# Fitting a minibinder to a bacterial phosphatase

The site posed a problem of mixed chemistry: methionines, isoleucines and aromatic rings lay beside arginines and acidic side chains, so a binder had to cover greasy surface while accommodating charge. The target was a tyrosine-specific protein phosphatase domain-containing protein from a Gammaproteobacteria bacterium.

Target sequence: MPTIIDIEGGVNFRDFGGYQRLVGGRIVTGKLFRCGTLSNLTQKGLKTFDRLDIRHICDLRRADERADDPTPLPSENPRRTVISIDPGSAPSMRQMQQSSPLAEDGRINFMIAINEDLVRDHAKNYRDVFTALLDTRDGGFLVHCTAGKDRTGLAAAMILTSLGVHRESVEEDYLLTNSAIDFEGFILPRIRQRYGSLSPEVEMIKSVAGVRIEYLRAAFRTMEKLHGSIDGYLERGLGLKARDLAELERRYVVKL

The starting binder had 63 residues and two helices, the second followed by a short tail.

Starting sequence: MKKLTPEEREILEEAEELFDEAVKKVEEAEKKGEKPSEKEKKELRAAFAFLLFILIQFLNFGF

Predicted starting complex, target first:
């Protein structure tokens, strides 16, 4: 089973190994991690982080996000690879302006469009994530963005899929964000830095900030539309060759 | 926070205006010693959720 990690100041921090494969075996634990920003790690959190033996951090954040929330670690240990993903939202913003922006459906459609754009427009960036994963020798690989839910959630879904994890478990890992984030603790301070008078209820924060399965499924449908299958997208869109998949399997799959 | 494009700023301003309008309606009812109507409460909640959603996208684009 995947493990939410109790790390002080961590955001959405978990080991996303442990899932069973469709064709037998399971994903190794202690090697594949995902989270949101690391900027809030306390001294105790940093000690816990050190025990995970993470050797490579793949940071998907934009430069402004990294400047606002600097990672509290030396720049060369663990190794850090920056792959800035700016989802770009101009078409989605125009679509939201034209639809009913107060309706929940408008917010859902916006997030669906964001996830379609990640697949369509950022294949090179997700290819670079797989290059970083393949470049990791020993120890753990950590992929993260600011909240660890959208850019990171898609990366984790692609990695698990490449390792043969069946679709239901990939979707289960994606949805785990909704229990793994302390939404009020993470979101409210960020809002109040700019709008100190706002006091949204926790249930409103969860309803607007959480992930929905429609978002991941939109990404999967887009992969299928572009390349015939999710595996086709990984091979042709991301350039994953048979030797790359074999190496990932050798490293991250435990056979019975 | 990222620098907003003109389009993004326009959307944020719309969200703020809708929220301010909804707040004014509720405040006017309370000033008269009345409870806001169910329609007024629903509109305030929707406008607040929209504003919050927009702020989350612009302040914390952890997608």
């Amino acid at each position: 089973m995947p493990t939410i990690i109790d790390i002080e100041g961590g955001v959405n921090f978990r080991d996303f190994g442990g899932y069973q494969r469709l064709v037998g075996g399971r994903i190794v634990t202690g090697k594949l991690f995902r989270c949101g920003t690391l900027s809030n790690l306390t001294q105790k959190g940093l000690k816990t982080f050190d025990r995970l033996d993470i050797r490579h951090i793949c940071d998907l954040r934009r430069a402004d996000e990294r400047a606002d929330d600097p990672t509290p670690l030396p720049s060369e240990n663990p190794r850090r690879t920056v792959i800035s993903i700016d989802p770009g939202s101009a078409p989605s913003m125009r679509q939201m302006q034209q639809s009913s922006p107060l309706a929940e459906d408008g917010r859902i459609n916006f997030m669906i469009a964001i996830n379609e754009d990640l697949v369509r427009d950022h294949a090179k960036n997700y290819r670079d994530v797989f290059t970083a994963l393949l470049d990791t020798r020993d120890g753990g690989f950590l992929v993260h963005c600011t909240a660890g839910k959208d850019r990171t959630g898609l990366a984790a879904a692609m990695i698990l899929t490449s390792l043969g994890v069946h679709r239901e478990s990939v979707e289960e890992d994606y949805l785990l964000t909704n229990s793994a984030i302390d939404f009020e603790g993470f979101i409210l301070p960020r809002i109040r830095q700019r709008y100190g008078s706002l006091s949204p209820e926790v249930e409103m924060i969860k309803s607007v900030a959480g992930v929905r399965i429609e978002y991941l499924r939109a990404a999967f449908r887009t992969m299928e539309k572009l390349h015939g299958s999710i595996d086709g997208y990984l091979e042709r869109g991301l350039g994953l060759k048979a030797r790359d998949l074999a190496e990932l399997e050798r490293r991250y799959v435990v056979k019975l | 926070m990222k620098k907003l494009t003109p389009e993004e700023r326009e959307i944020l301003e719309e969200a703020e205006e809708l929220f301010d309008e909804a707040v004014k309606k509720v405040e006017e009812a309370e000033k008269k010693g009345e409870k806001p109507s169910e329609k007024e409460k629903k509109e305030l909640r929707a406008a607040f959720a929209f504003l919050l959603f927009i702020l989350i996208q612009f302040l914390n684009f952890g997608f």

No assay was run; all structures and binding outcomes were computed predictions. Each variant was built on, and compared with, the best design so far, called the template. All edits were to the binder.

## Helix 2 and the tail

The first variant combined p.Phe48Tyr and p.Leu52Phe in helix 2. Phe48 had rested on target Leu198, Ser199, Pro200 and Met204, and Leu52 among Ile191, Pro200, Met204, Ile205 and Val208. The calculation disfavored the pair. Tyr48 hydrogen-bonded to the target's Ser199 backbone, while Phe52 reached Ile187 but lost Met204, perhaps because a rigid ring fitted less well than leucine.

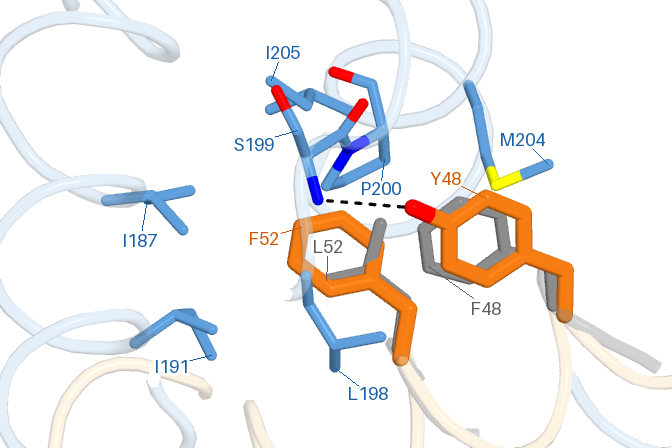
Edits p.Phe48Tyr and p.Leu52Phe near target Ile187, Pro200 and Met204, with old side chains gray, new ones orange and target residues blue. Only one of the repeated predictions is pictured each time, with dashes for its possible hydrogen bonds; the text follows the consensus of the predictions, so the two can differ.

Next came p.Gln57Phe and p.Phe63Ser. Gln57 had touched target Phe110; the terminal Phe63 had lain against Pro87 and Asp150, its backbone hydrogen-bonded to Arg151. The predicted effect was positive, and this variant became the template. Phe57 contacted target Phe110 and Ile114, whereas Ser63 only grazed Pro87. Better hydrophobic coverage plausibly outweighed the tail's losses, though neither edit was tested alone.

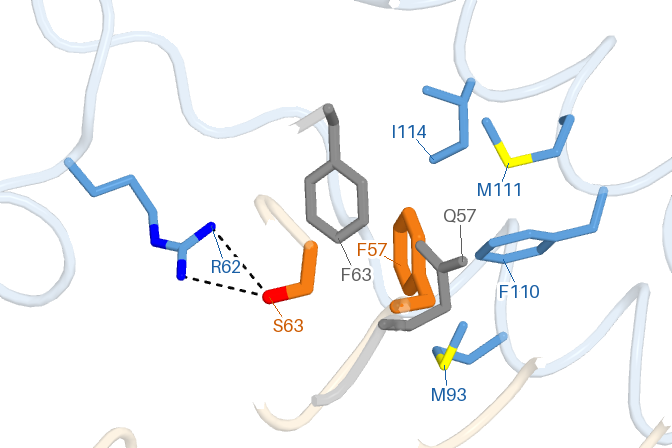
Edits p.Gln57Phe and p.Phe63Ser near target Phe110, Ile114 and Arg62.

Edit p.Phe53Gln replaced a ring nestled among target Met96, Arg107, Phe110, Met111 and Val208, while p.Ser63Val replaced the loosely held serine. Together they had a negative predicted effect. Val63 restored the terminal contacts, and Gln53 hydrogen-bonded to the target's Arg107 backbone but lost both methionines. An amide was probably a poor filling for this largely nonpolar pocket.

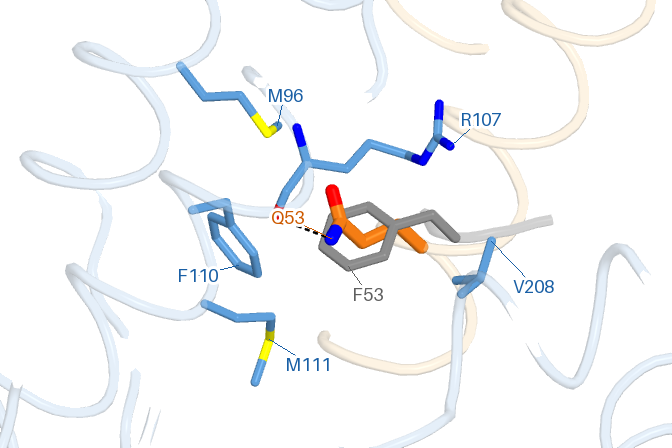
Edit p.Phe53Gln among target Met96, Arg107, Phe110, Met111 and Val208.

## Where both helices met the target

In helix 1, Glu16 had hydrogen-bonded to target Tyr195; in helix 2, Ala49 had touched Met204. The variant carrying p.Glu16Arg and p.Ala49Leu was disfavored by the calculation. Leu49 added target Val208, but Arg16 found no lasting partner, and binder Arg45 lost its salt bridge to target Glu201. The missing polar links may have cost more than the extra packing returned.

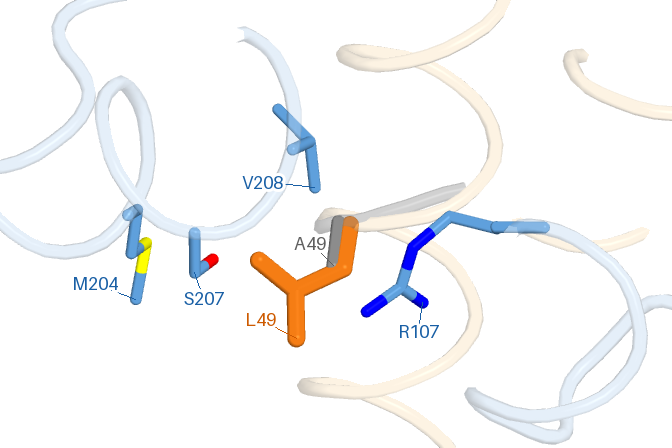
Edit p.Ala49Leu beside target Met204 and Val208.

Another variant paired p.Glu16Met, at that same partner of target Tyr195, with p.Leu52Val, where leucine had met Pro200, Met204 and Ile205. Here the predicted effect was strongly negative. Met16 made no stable contact, and Val52 retained only target Pro200. Valine was likely too short for the hollow, compounding the lost hydrogen bond.

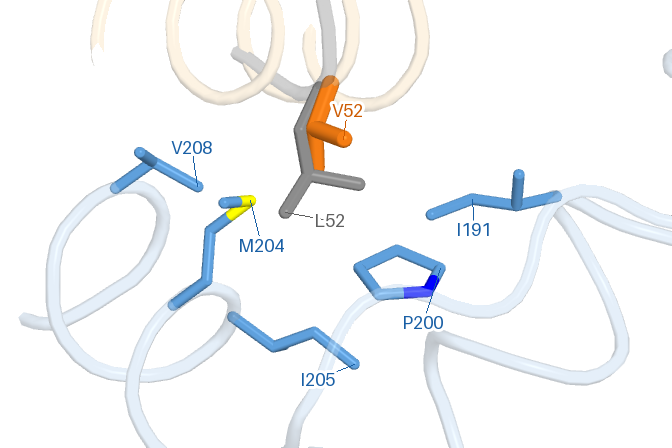
Edit p.Leu52Val among target Pro200, Met204 and Ile205.

Edit p.Phe53Gln returned to the target's Phe110 pocket alongside p.Asn60Asp, at a tail residue that had leaned on target Arg190 and bonded to it through the backbone. This combination was disfavored. Gln53 again lost the methionines, and Asp60 sat near target Asp64 and Asp68, suggesting charge repulsion on top of poorer packing.

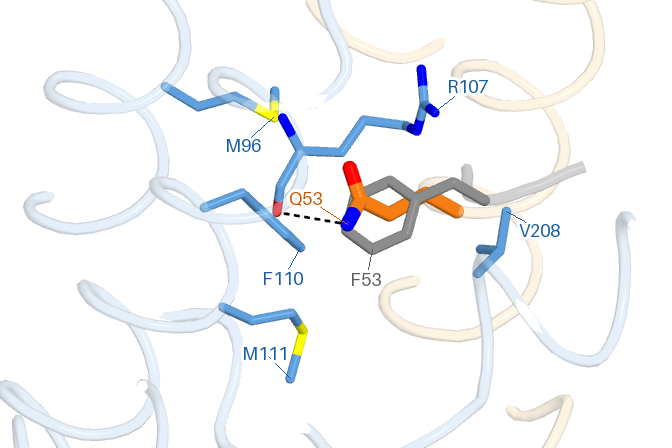
Edit p.Phe53Gln within reach of target Arg107, Phe110 and Val208.

Edits p.Ala46Ser and p.Phe50Trp changed helix 2 residues that had both touched target Leu102, with Phe50 also covering Met96 and Pro101. The predicted effect was negative. Ser46 kept its contact, but Trp50 lay against target Met93, Gln97 and Arg107 instead, possibly because the indole was too bulky for the original seat.

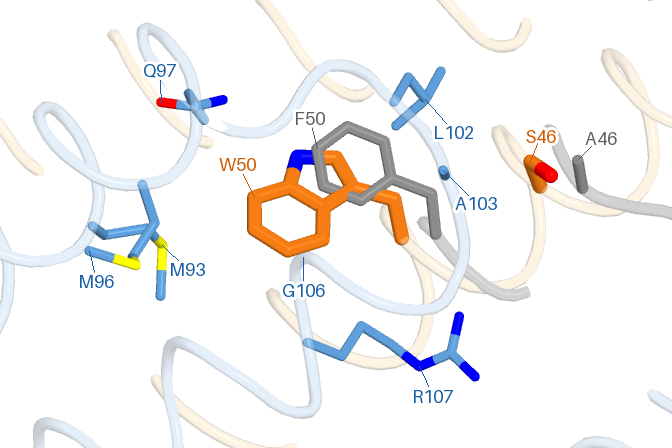
Edits p.Ala46Ser and p.Phe50Trp near target Met93, Gln97, Leu102 and Arg107.

## The tail and outlying helix positions

Ile56, late in helix 2, had touched target Ile187, and the tail's Phe61 had covered Arg190 and Ile191. The calculation strongly disfavored p.Ile56Leu with p.Phe61Arg. Leu56 kept target Ile187 and added Ala209, but Arg61 moved beside target Arg62 and Pro87. Losing a hydrophobic anchor and bringing positive charges together seemed the likelier causes.

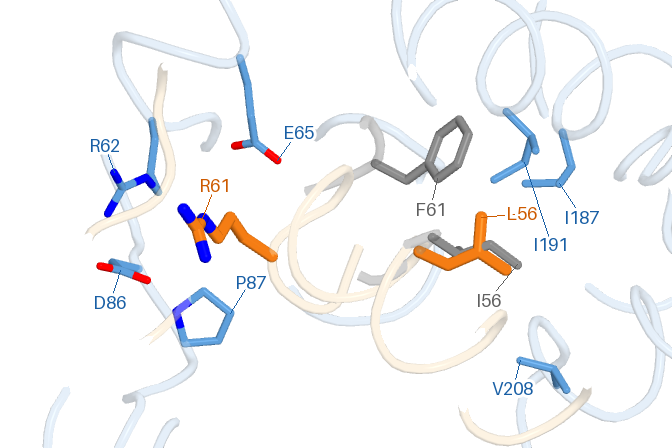
Edits p.Ile56Leu and p.Phe61Arg with target Arg62, Pro87, Ile187 and Ile191.

Edit p.Leu18Phe altered a helix 1 contact with target Leu102, and p.Gly62Lys a tail residue that had brushed Glu65, Thr146 and Arg151. Their predicted effect was negative. Phe18 kept its partner, while Lys62 formed a salt bridge with target Asp86 and a backbone hydrogen bond to target Arg62. These contacts did not explain the decline; glycine's flexibility may have mattered.

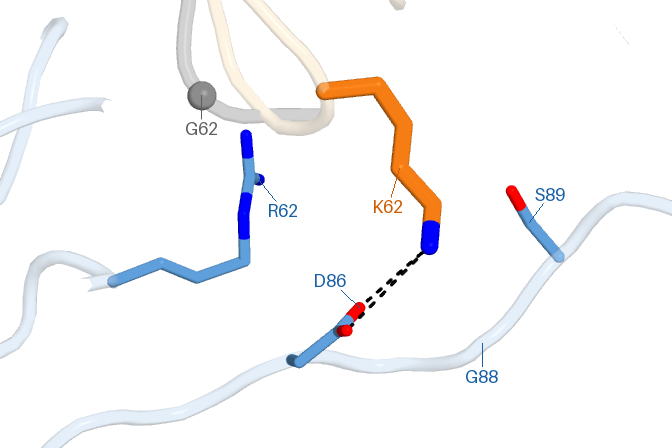
Edit p.Gly62Lys near target Arg62 and Asp86.

With p.Phe50Tyr and p.Ser63Leu, the edits fell on the ring over target Met96, Pro101 and Leu102 and the serine skimming Pro87. The prediction was essentially unchanged, so the template stayed. Tyr50 preserved its packing and hydrogen-bonded to target Gln97, and Leu63 met Pro87 and Asp150. Both were apparently tolerated without net benefit.

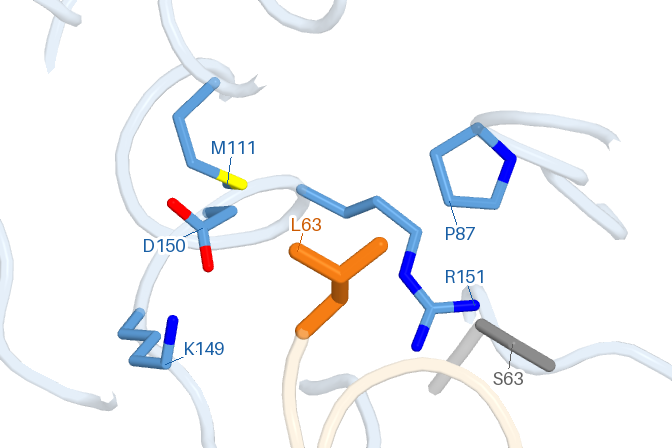
Edit p.Ser63Leu beside target Pro87 and Asp150.

The next variant joined p.Glu10Phe, at a helix 1 position with no stable contact, to p.Phe61Gln, at the ring over target Arg190 and Ile191. A strongly negative predicted effect followed. Phe10 stayed unengaged, and Gln61 merely skirted target Arg62, Glu65, Pro87 and Arg151. As with arginine, a polar residue at 61 had left the patch, suggesting that it needed a nonpolar occupant.

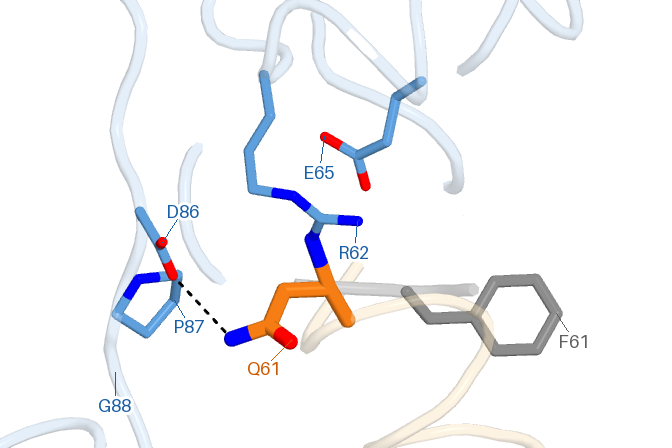
Edit p.Phe61Gln near target Arg62, Glu65 and Pro87.

## The face toward Phe110

Edit p.Glu8Leu changed a helix 1 residue without a regular partner, and p.Phe53Asp the ring in the target's Phe110 pocket. This pair was strongly disfavored. No reliable pose emerged, so new contacts could not be assigned. Burying a carboxylate among methionines would be costly, making Asp53 the likelier cause.

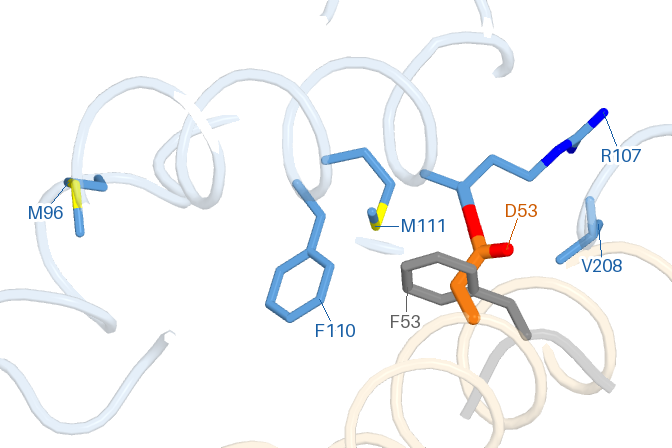
Edit p.Phe53Asp with target Met96, Phe110, Met111 and Val208.

Edits p.Ile56Pro and p.Phe57Asp replaced neighbors that had rested on target Ile187 and on Phe110 and Ile114, respectively. The calculation weighed heavily against them. The binder shifted, neither new residue held a contact, and its Glu16 lost target Tyr195. Proline probably disturbed the helix, while aspartate offered little to a greasy surface.

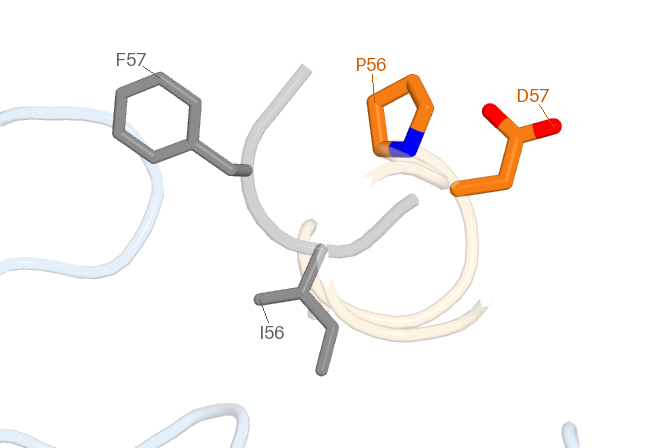
Edits p.Ile56Pro and p.Phe57Asp, with no target residue near enough to draw.

## The binder's two ends

In the tail, p.Phe61Ile replaced the ring on target Arg190 and Ile191, and p.Ser63Val the serine near Pro87. The calculation favored this variant, which became the template. Ile61 kept both partners, added target Ile187 and bonded to Arg190 through its backbone. Val63 made backbone hydrogen bonds with target Ala147 and Arg151, while binder Leu59 and Asn60 gained bonds to target Arg194 and Asp64, respectively. Compact, branched side chains may have seated the whole tail better, although their contributions were not separated.

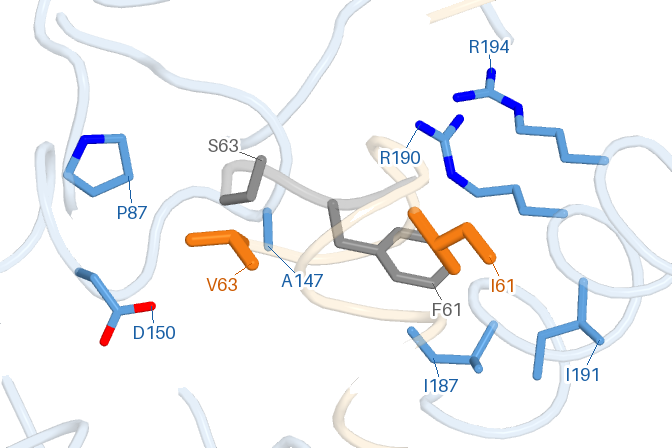
Edits p.Phe61Ile and p.Ser63Val near target Ala147, Ile187, Arg190 and Ile191.

Edit p.Glu7Gln changed a helix 1 residue that had grazed target Ala90, Pro91 and Arg94, and p.Leu44Tyr a helix 2 residue with no stable contact. The predicted effect was neutral, and neither was kept. Gln7 touched target Met93 and Tyr44 remained unengaged, consistent with both positions being peripheral.

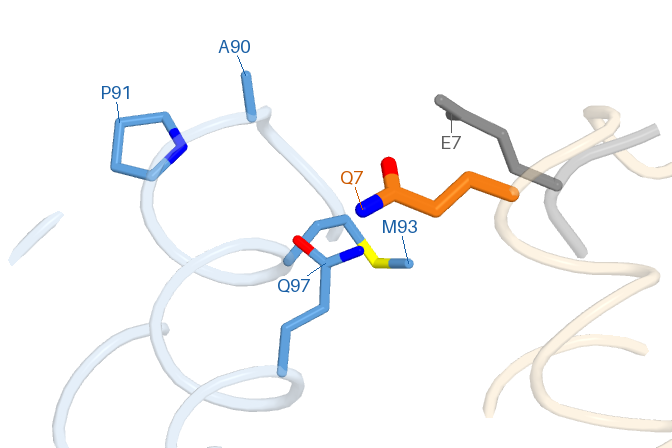
Edit p.Glu7Gln near target Ala90, Pro91 and Met93.

## What the target wanted

The best design carried p.Gln57Phe, p.Phe61Ile and p.Phe63Val relative to the start. It was favored over that start, and its interface was predicted with confidence.

Final sequence: MKKLTPEEREILEEAEELFDEAVKKVEEAEKKGEKPSEKEKKELRAAFAFLLFILIFFLNIGV

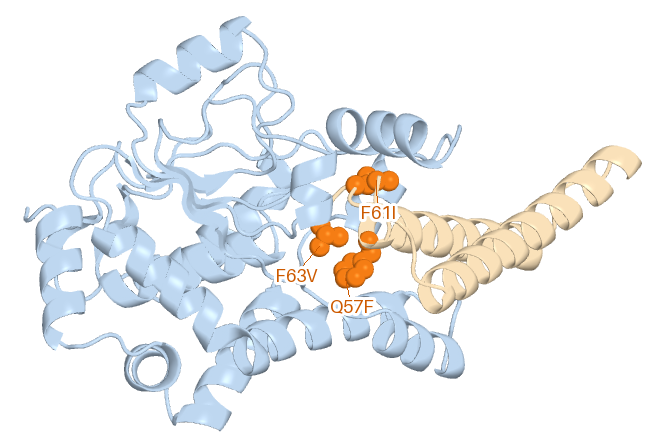
The final complex, with the target pale blue, the binder pale orange and side chains differing from the start as orange spheres.

The predictions favored a hydrophobic face on binder helix 2: phenylalanines at 53 and 57 around target Phe110, leucine at 52 among Pro200, Met204 and Ile205, and Ile56 on Ile187. Phe48 flanked this face, and position 50 accepted phenylalanine or tyrosine. In the tail, they favored nonpolar Ile61 on target Ile187, Arg190 and Ile191, together with Val63, flexible Gly62 and uncharged Asn60. Binder Glu16 supplied a hydrogen bond to target Tyr195.

Because edits came in pairs, individual effects remained inferences. The patterns to avoid were polar or charged residues at 53, 57 or 61, proline at 56, a smaller or bulkier residue at 52, tryptophan at 50, loss of Glu16, and like charges near target Arg62, Asp64 or Asp68. New hydrogen bonds did not rescue variants that gave up hydrophobic packing at 53 or 61.